The target was a class I SAM-dependent methyltransferase, or possibly one domain of it, and the binder was a 119-residue nanobody.

Target sequence: MISKEKIVKDYEYFWENVWDSSDDWRDSGEGALRKRAMELLPTDSGRILDLGCGNGIAMSVLDEKSIEAIGCDISLRALKDARRHGEVARADGTRLPFRSASFGSVLMLDALEHVVEKSLLVRECWRVLRESGSVILTTPLPAATDGLGDRRQPYDRPVTYSDIASMTRGLFRLRFARGVFQVRQVRGLTRILRSIPTQFFLKFPVLLDKSSEILLVLEKTATPDQA

Starting nanobody: QVQLQESGGGLVQAGGSLRLSCAASGTSISNQYMGWYRQAPGKQREWVAGIRSDGSTEYADFVKGRFTISRDNAKNTVFLQMNSLKPEDTAVYYCNRARVGSREPVDPWGKGTQVTVSS

Co-folded model of the target and the binder:
């Protein structure tokens, strides 16, 4: 069991010593799903939580449109930069310092894979969302690990869509899905963004597990016992 | 498309009060930082007050203690209560959606509402 103190130290080290501007997804093709996720926010999102905000890139994108998001992260170093774009809170994502039903949307952009207690994170997202609120989530899947990302954040443990479905059963309903596929070539990997209708994945959601990365919109259900 | 309509300006004697309104349409302002600005003849437009989505407020030093910004998210409207008005407060007043840190407006300016304070 990894202590909270060690988790905090590892993320402080990452943000101080490892992250650099080449990791900024706004200016690269690698950010396509995260850019798409920003477009999926409901027109009346209410308050928005950027869960695992890091240095606040998503908050910055929203701020350019005058949309305030509250960012949270366990690293004070990351939050130093994030606070330029909105309010921040230092928080363990498994125990959020917000009242139930406080937010209309939660953004979880490439954050789930870095949380050790993923099921607790999912339950906290459910708790802080208002009725019919949504989690908008991007995450790499295990099939995507290609060895090119040696500058990864700590605790990078991707899960399958099937694992996410298990963790969210009875708490959320899937409203949107998109997957990205990688095609191997002689000198490297080429990523192909395929526009596959959400209705296809709603009928055959296990096929998301063949993707290298996914984007999901998960809507809070009224009753947590509907699994 | 977002539209912001300022109203409530007029002619008032020094020491008087006015309440300005900014009605938004085309978007909900519930998660947005909103600002009031003003431009006097021959001067650059300047930030006057701002209000965050949670209701917390900020003021320029030259109006602190005299002006109060507020919001009514159910009516999609922002207000500026201006008390103890002085002739130097004479300006066209504008509202806008704004970035939190820089207070830069994100929309084109509207027509504004004229406030004239006579001595």
């Amino acid at each position: 069991m990894i202590s909270k103190e060690k988790i905090v130290k590892d993320y402080e080290y990452f943000w101080e010593n490892v992250w650099d501007s080449s990791d900024d997804w706004r200016d690269s093709g690698e950010g396509a799903l995260r850019k798409r996720a920003m477009e999926l926010l409901p027109t009346d999102s209410g308050r928005i939580l950027d869960l695992g905000c890091g240095n606040g890139i998503a908050m910055s994108v929203l701020d350019e449109k005058s949309i305030e998001a509250i960012g949270c992260d366990i690293s004070l170093r990351a939050l130093k930069d994030a606070r330029r774009h909105g309010e921040v809170a230092r928080a363990d994502g498994t125990r959020l310092p917000f009242r139930s039903a406080s937010f209309g949307s939660v953004l979880m952009l490439d954050a789930l894979e870095h949380v050790v207690e993923k099921s607790l994170l999912v339950r906290e997202c459910w708790r802080v969302l208002r009725e019919s609120g949504s989690v908008i989530l991007t995450t790499p899947l295990p099939a995507a690990t290609d060895g090119l990302g040696d500058r990864r954040q700590p605790y990078d443990r991707p899960v399958t869509y099937s694992d996410i479905a298990s963790m969210t059963r009875g708490l959320f309903r899937l409203r949107f899905a998109r997957g990205v596929f990688q095609v191997r070539q002689v000198r490297g990997l080429t990523r192909i963004l395929r526009s596959i209708p959400t209705q296809f994945f709603l009928k055959f959601p296990v096929l998301l597990d063949k993707s290298s990365e996914i984007l999901l919109v998960l809507e809070k259900t009224a009753t947590p016992d509907q699994a | 498309q977002v539209q912001l309509q300022e109203s409530g300006g007029g002619l008032v004697q020094a020491g008087g009060s006015l309440r300005l309104s900014c009605a938004a349409s085309g978007t909900s302002i519930s998660n947005q930082y909103m600002g009031w600005y003003r431009q006097a003849p021959g001067k650059q437009r300047e930030w006057v007050a701002g209000i965050r989505s949670d209701g917390s407020t900020e003021y320029a030093d030259f109006v602190k203690g005299r002006f109060t910004i507020s919001r009514d998210n159910a009516k999609n409207t922002v207000f500026l209560q201006m008390n103890s008005l002085k002739p130097e407060d004479t300006a066209v007043y504008y509202c806008n959606r704004a970035r939190v840190g820089s207070r830069e407006p994100v929309d084109p300016w509207g027509k504004g509402t004229q406030v004239t304070v006579s001595s």

The site comprised the target's Leu41–Arg47 loop, the helical residues Asp63–Lys65, the Ser66–Glu68 loop and a helix end at Arg83–Gly86. Numbering is sequential along each chain, with no antibody scheme applied. All structures and binding outcomes were computed, and none was measured.

## Variant 1: position 32

Swapping the binder's glutamine 32 to tyrosine was predicted to weaken binding greatly. In CDR1 of the starting design, Gln32 lay against the target's Ser66 and Ile67. The variant could not be placed reliably, so its contacts were unknown. The ring may have been hard to accommodate in this particular setting.

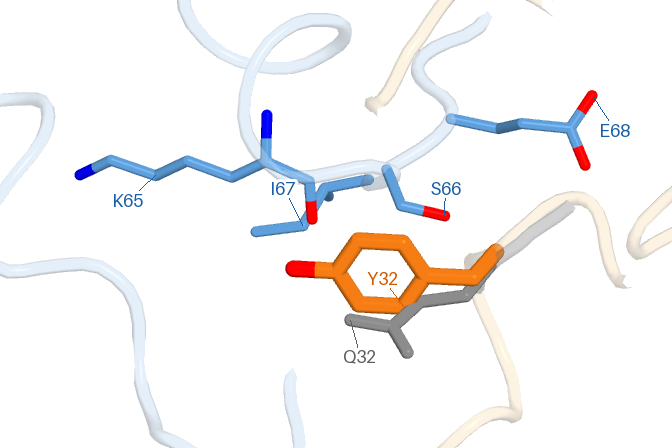
Glutamine 32 to tyrosine, laid onto the earlier pose near target Lys65–Glu68, with the old side chain gray, the new one orange and target residues blue. Throughout, dashed lines are the polar contacts of just the one model drawn; a bond that most other predictions lack is treated as absent in the text.

## Variant 2: positions 31 and 99

Changing asparagine 31 to threonine together with arginine 99 to asparagine gave a large predicted loss. The binder's Asn31 (CDR1) had hydrogen-bonded to the backbones of target Gly46 and Glu68, while its Arg99 (CDR3) rested against the acidic Asp63 and Glu64. No dependable complex emerged. Losing a positive charge beside those acids could have mattered, but the two swaps could not be separated.

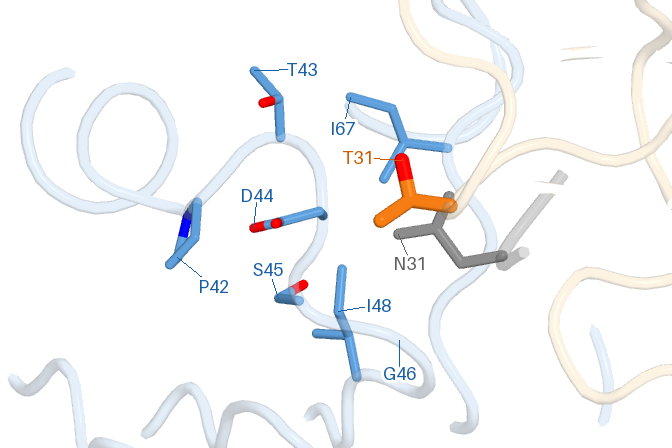
Asparagine 31 to threonine, with target Pro42–Gly46, Ile48 and Ile67.

## Variant 3: position 33

Tyrosine 33 to phenylalanine, in CDR1, left predicted binding essentially unchanged. Both residues hydrogen-bonded through their backbone to target Ser66 and touched Glu68, suggesting that the tyrosine hydroxyl contributed little. The starting design remained the running best.

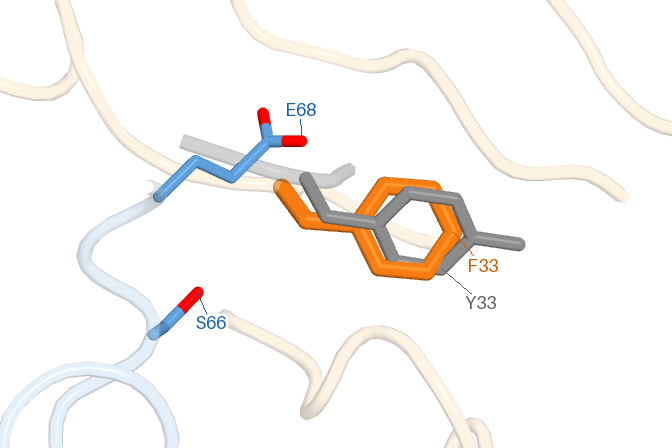
Tyrosine 33 to phenylalanine, with target Ser66 and Glu68.

## Variant 4: position 33

With tyrosine 33 changed to tryptophan, the nanobody was predicted to bind worse. No trustworthy pose showed whether the contacts with target Ser66 and Glu68 survived. Since phenylalanine was tolerated, the larger double ring may have exceeded the available space.

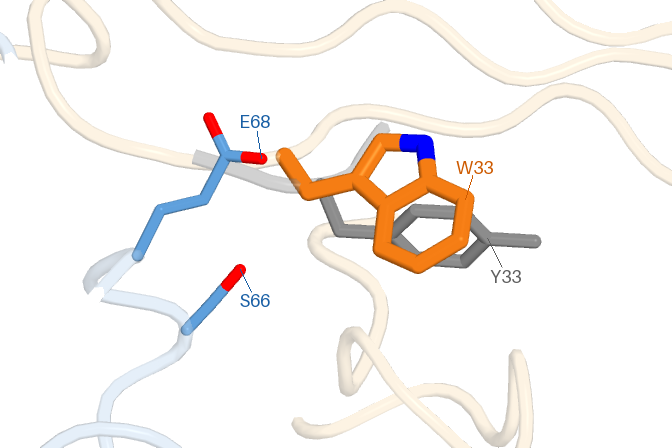
Tyrosine 33 to tryptophan, with target Ser66 and Glu68.

## Variant 5: position 52

Arginine 52 to lysine, in CDR2, came out level in the prediction. The arginine had formed a salt bridge with target Glu68; the lysine still touched Glu68 but paired with Glu87. The binder's Gln32 also gained a hydrogen bond to the target's Lys65 backbone. Either positive side chain apparently suited this acidic patch, and the running best stood.

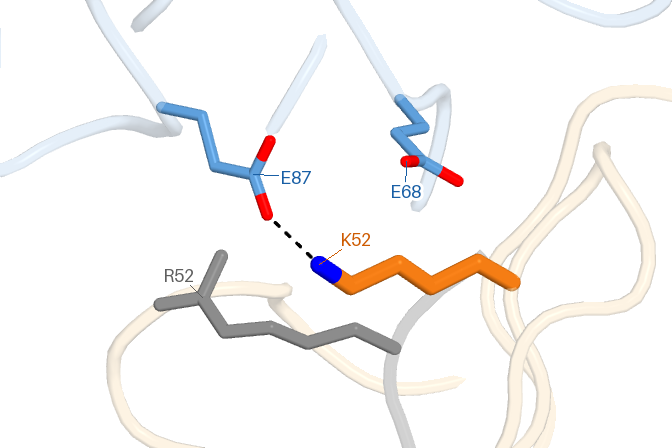
Arginine 52 to lysine, with target Glu68 and Glu87.

## Variant 6: position 33

Swapping tyrosine 33 to isoleucine made no appreciable difference to predicted binding. Isoleucine kept the backbone bonds to target Ser66 and the contact with Glu68. Elsewhere, the binder's Ser28 reached target Thr43, and its Val100 shifted its packing from Glu68 to Asp63. An aromatic ring thus seemed unnecessary at a position working largely through its main chain. The swap was not retained.

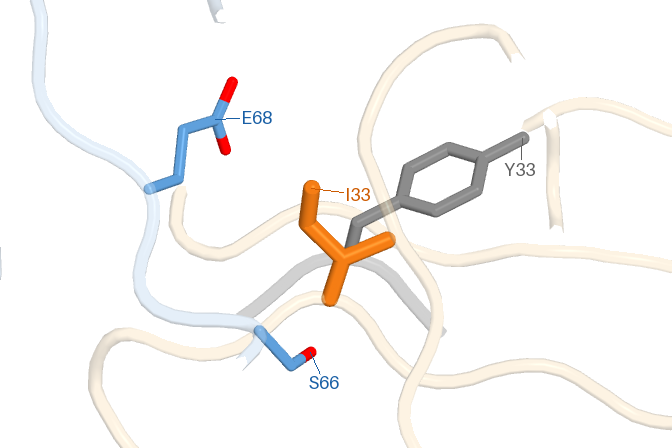
Tyrosine 33 to isoleucine, with target Ser66 and Glu68.

## Variant 7: positions 53 and 99

The combination of serine 53 to isoleucine and arginine 99 to methionine came out far behind in the prediction. The binder's Ser53 (CDR2) had hydrogen-bonded to target Glu68, and its Arg99 had adjoined Asp63 and Glu64. Both replacements put hydrophobic groups where acids had been nearby, but with paired swaps and an uncertain pose, neither could be singled out.

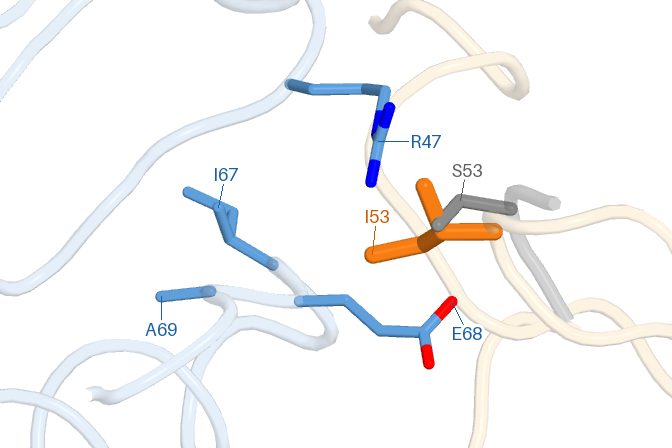
Serine 53 to isoleucine, laid onto the earlier pose near target Arg47 and Ile67–Ala69.

## Variant 8: position 32

Glutamine 32 to isoleucine was on a par with the running best by the score and was not kept. Isoleucine met the same target residues, Ser66 and Ile67, suggesting that the amide was dispensable. The binder's Ser28 and Ser30 picked up contacts with target Asp44, while its Tyr33 lost a hydrogen bond to Ser66.

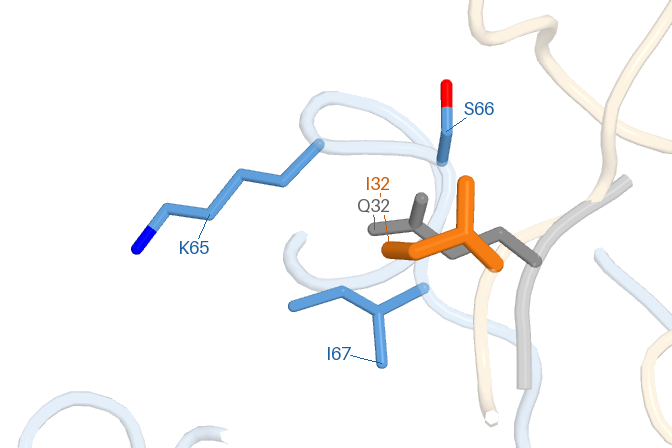
Glutamine 32 to isoleucine, with target Lys65, Ser66 and Ile67.

## Variant 9: positions 53 and 101

Swapping serine 53 to glycine and glycine 101 to leucine was predicted to strengthen binding greatly. Binder position 53 gave up its hydrogen bonds to target Glu68 and only grazed Gly46. In CDR3, Gly101 had scarcely reached target Arg84, whereas leucine lay against His85.

The binder's Ser28, Ser30 and Asn31 all gained contacts with target Thr43. Its Asn31 and Arg52 loosened their hold on Glu68, and its Tyr33 lost a bond to Ser66. Added surface at 101 or freed space at 53 may have let the loops settle differently, although neither swap was tested alone. Both were carried forward in the new running best.

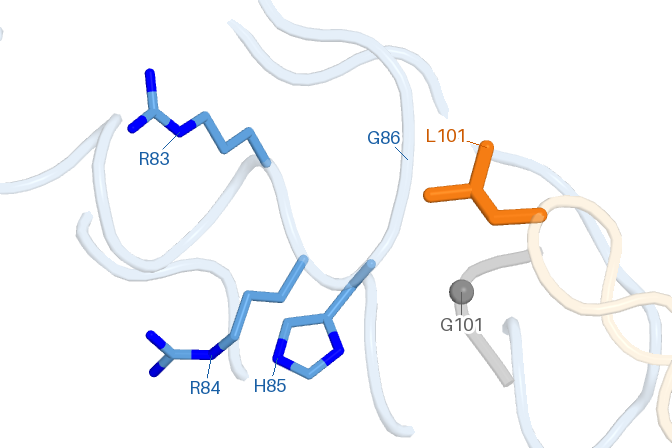
Glycine 101 to leucine, with target Arg83–Gly86.

## Variant 10: position 99

A large predicted loss followed the swap of arginine 99 to valine. In the running best, this arginine contacted target Asp63 and Glu64 and formed a salt bridge with Asp63. Valine offered neither its reach nor its charge, and no reliable pose was found. This single swap suggested that removing Arg99 could also have contributed to the losses in variants 2 and 7.

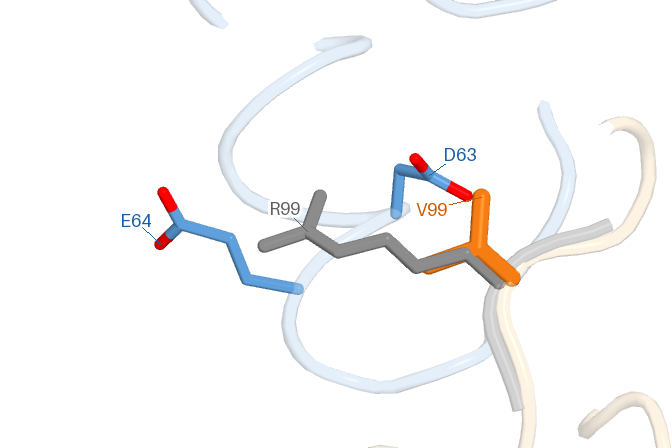
Arginine 99 to valine, laid onto the earlier pose near target Asp63 and Glu64.

## Variant 11: position 101

Leucine 101 to threonine was predicted to bind about equally well. Threonine preserved the contact with target His85 and added a hydrogen bond to Asp63, so a large hydrophobic group did not appear essential. Leucine stayed in the running best.

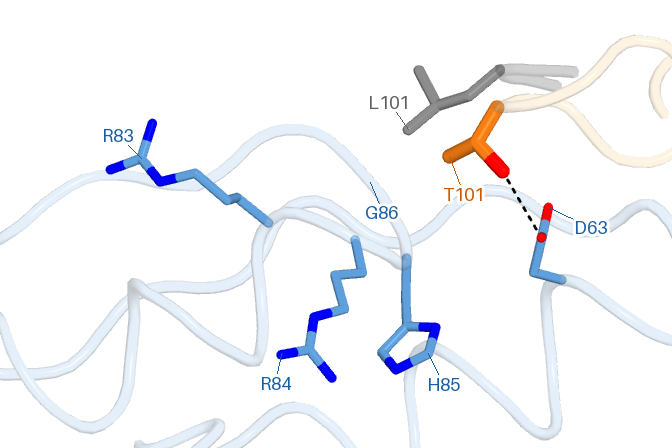
Leucine 101 to threonine, with target Asp63 and Arg83–Gly86.

## Variant 12: position 54

The prediction was little altered by aspartate 54 to glutamate, in CDR2. Both acids lay against target Arg47, but the longer one also approached the like-charged Glu68. That repulsion may have offset new contacts from binder Arg52 to Glu68 and binder Leu101 to Arg84. Aspartate was kept.

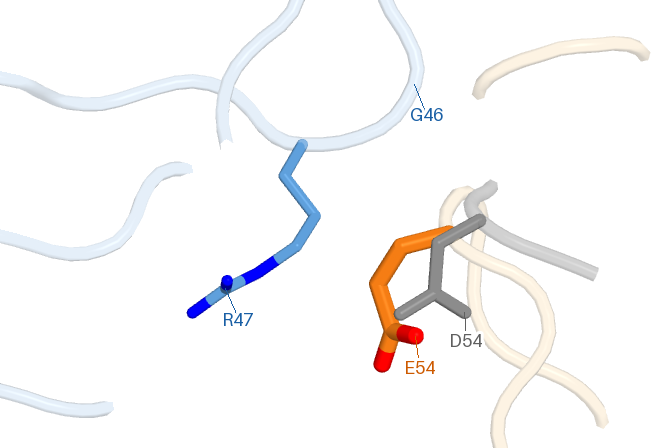
Aspartate 54 to glutamate, with target Gly46 and Arg47.

## Variant 13: position 32

Glutamine 32 to tyrosine, now alongside Gly53 and Leu101, came out ahead in the prediction. Glutamine had touched only target Ser66 in this design, whereas tyrosine spanned Lys65, Ser66 and Ile67. The binder's Ser30 exchanged a hydrogen bond to target Thr43 for packing against Asp44, and its Asn31 bonded to the Asp44 backbone.

The same swap had been strongly disfavored in variant 1, so the intervening changes presumably allowed a pose that could use the broad ring. Tyr32 joined the running best.

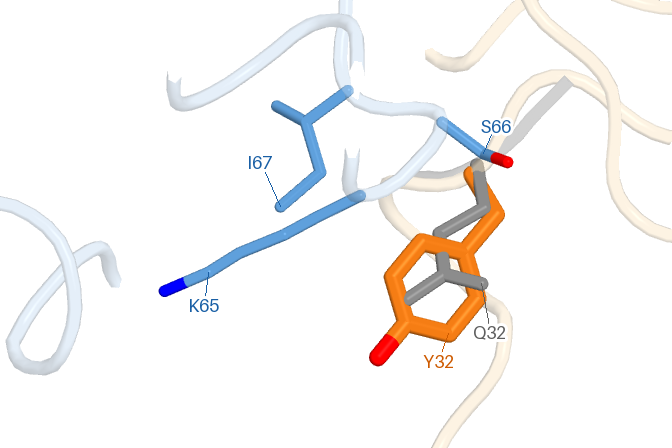
Glutamine 32 to tyrosine, with target Lys65, Ser66 and Ile67.

## Variant 14: position 30

Serine 30 to glutamate, in CDR1, was markedly inferior by the score. The small serine had sat against target Asp44. A longer, negative side chain plausibly caused repulsion or crowding there, though the pose was too uncertain to confirm either.

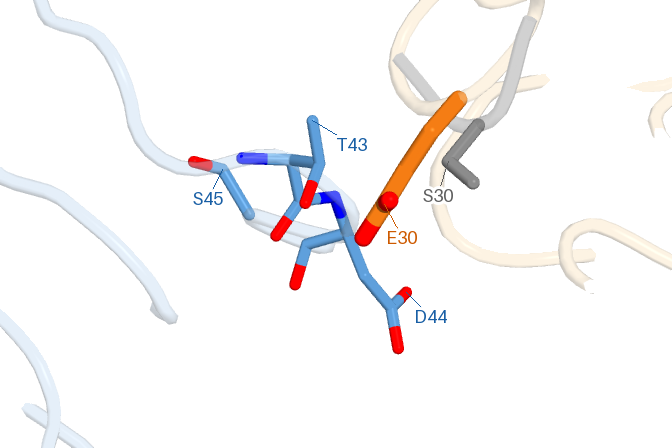
Serine 30 to glutamate, laid onto the earlier pose near target Thr43, Asp44 and Ser45.

## Variant 15: position 32

Changing tyrosine 32 to isoleucine was predicted to weaken binding. Isoleucine retained target Ser66 and Ile67 but lost Lys65. The binder's Ser30 and Asn31 also left target Asp44, making new contacts with Thr43, Ser45 and Gly46. In this background, the ring's wider coverage seemed to matter, and tyrosine was kept.

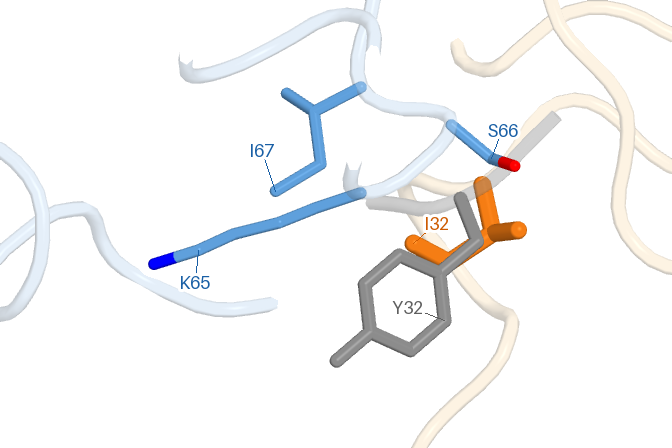
Tyrosine 32 to isoleucine, with target Lys65, Ser66 and Ile67.

## Final design and target preferences

The overall best was variant 13, carrying glutamine 32 to tyrosine, serine 53 to glycine and glycine 101 to leucine. It was predicted to bind far better than the starting nanobody, with moderate confidence in the modelled interface.

Final sequence: QVQLQESGGGLVQAGGSLRLSCAASGTSISNYYMGWYRQAPGKQREWVAGIRGDGSTEYADFVKGRFTISRDNAKNTVFLQMNSLKPEDTAVYYCNRARVLSREPVDPWGKGTQVTVSS

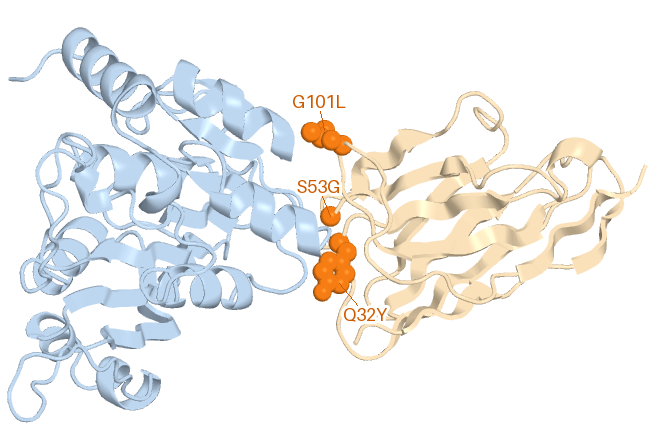
The final complex, with the target pale blue, the binder pale orange and side chains that differ from the start as orange spheres.

The modelled interface rested mainly on CDR1 and CDR3. Binder Asn31 bonded to the backbone of the target's Pro42–Ser45 stretch, while the main chains of binder Tyr33, Ala98 and Val100 bonded to target Ser66 or Asp63.

The predictions favored arginine at binder position 99, beside target Asp63 and Glu64, and a small uncharged residue at 30, beside Asp44. They favored glycine at 53 paired with leucine at 101, where threonine served equally, and tyrosine at 32 across target Lys65–Ile67 only once that pair was present. They accepted either positive residue tried at binder position 52, either acid at 54, and tyrosine, phenylalanine or isoleucine at 33. They argued against tryptophan at 33, glutamate at 30 and removing the arginine at 99.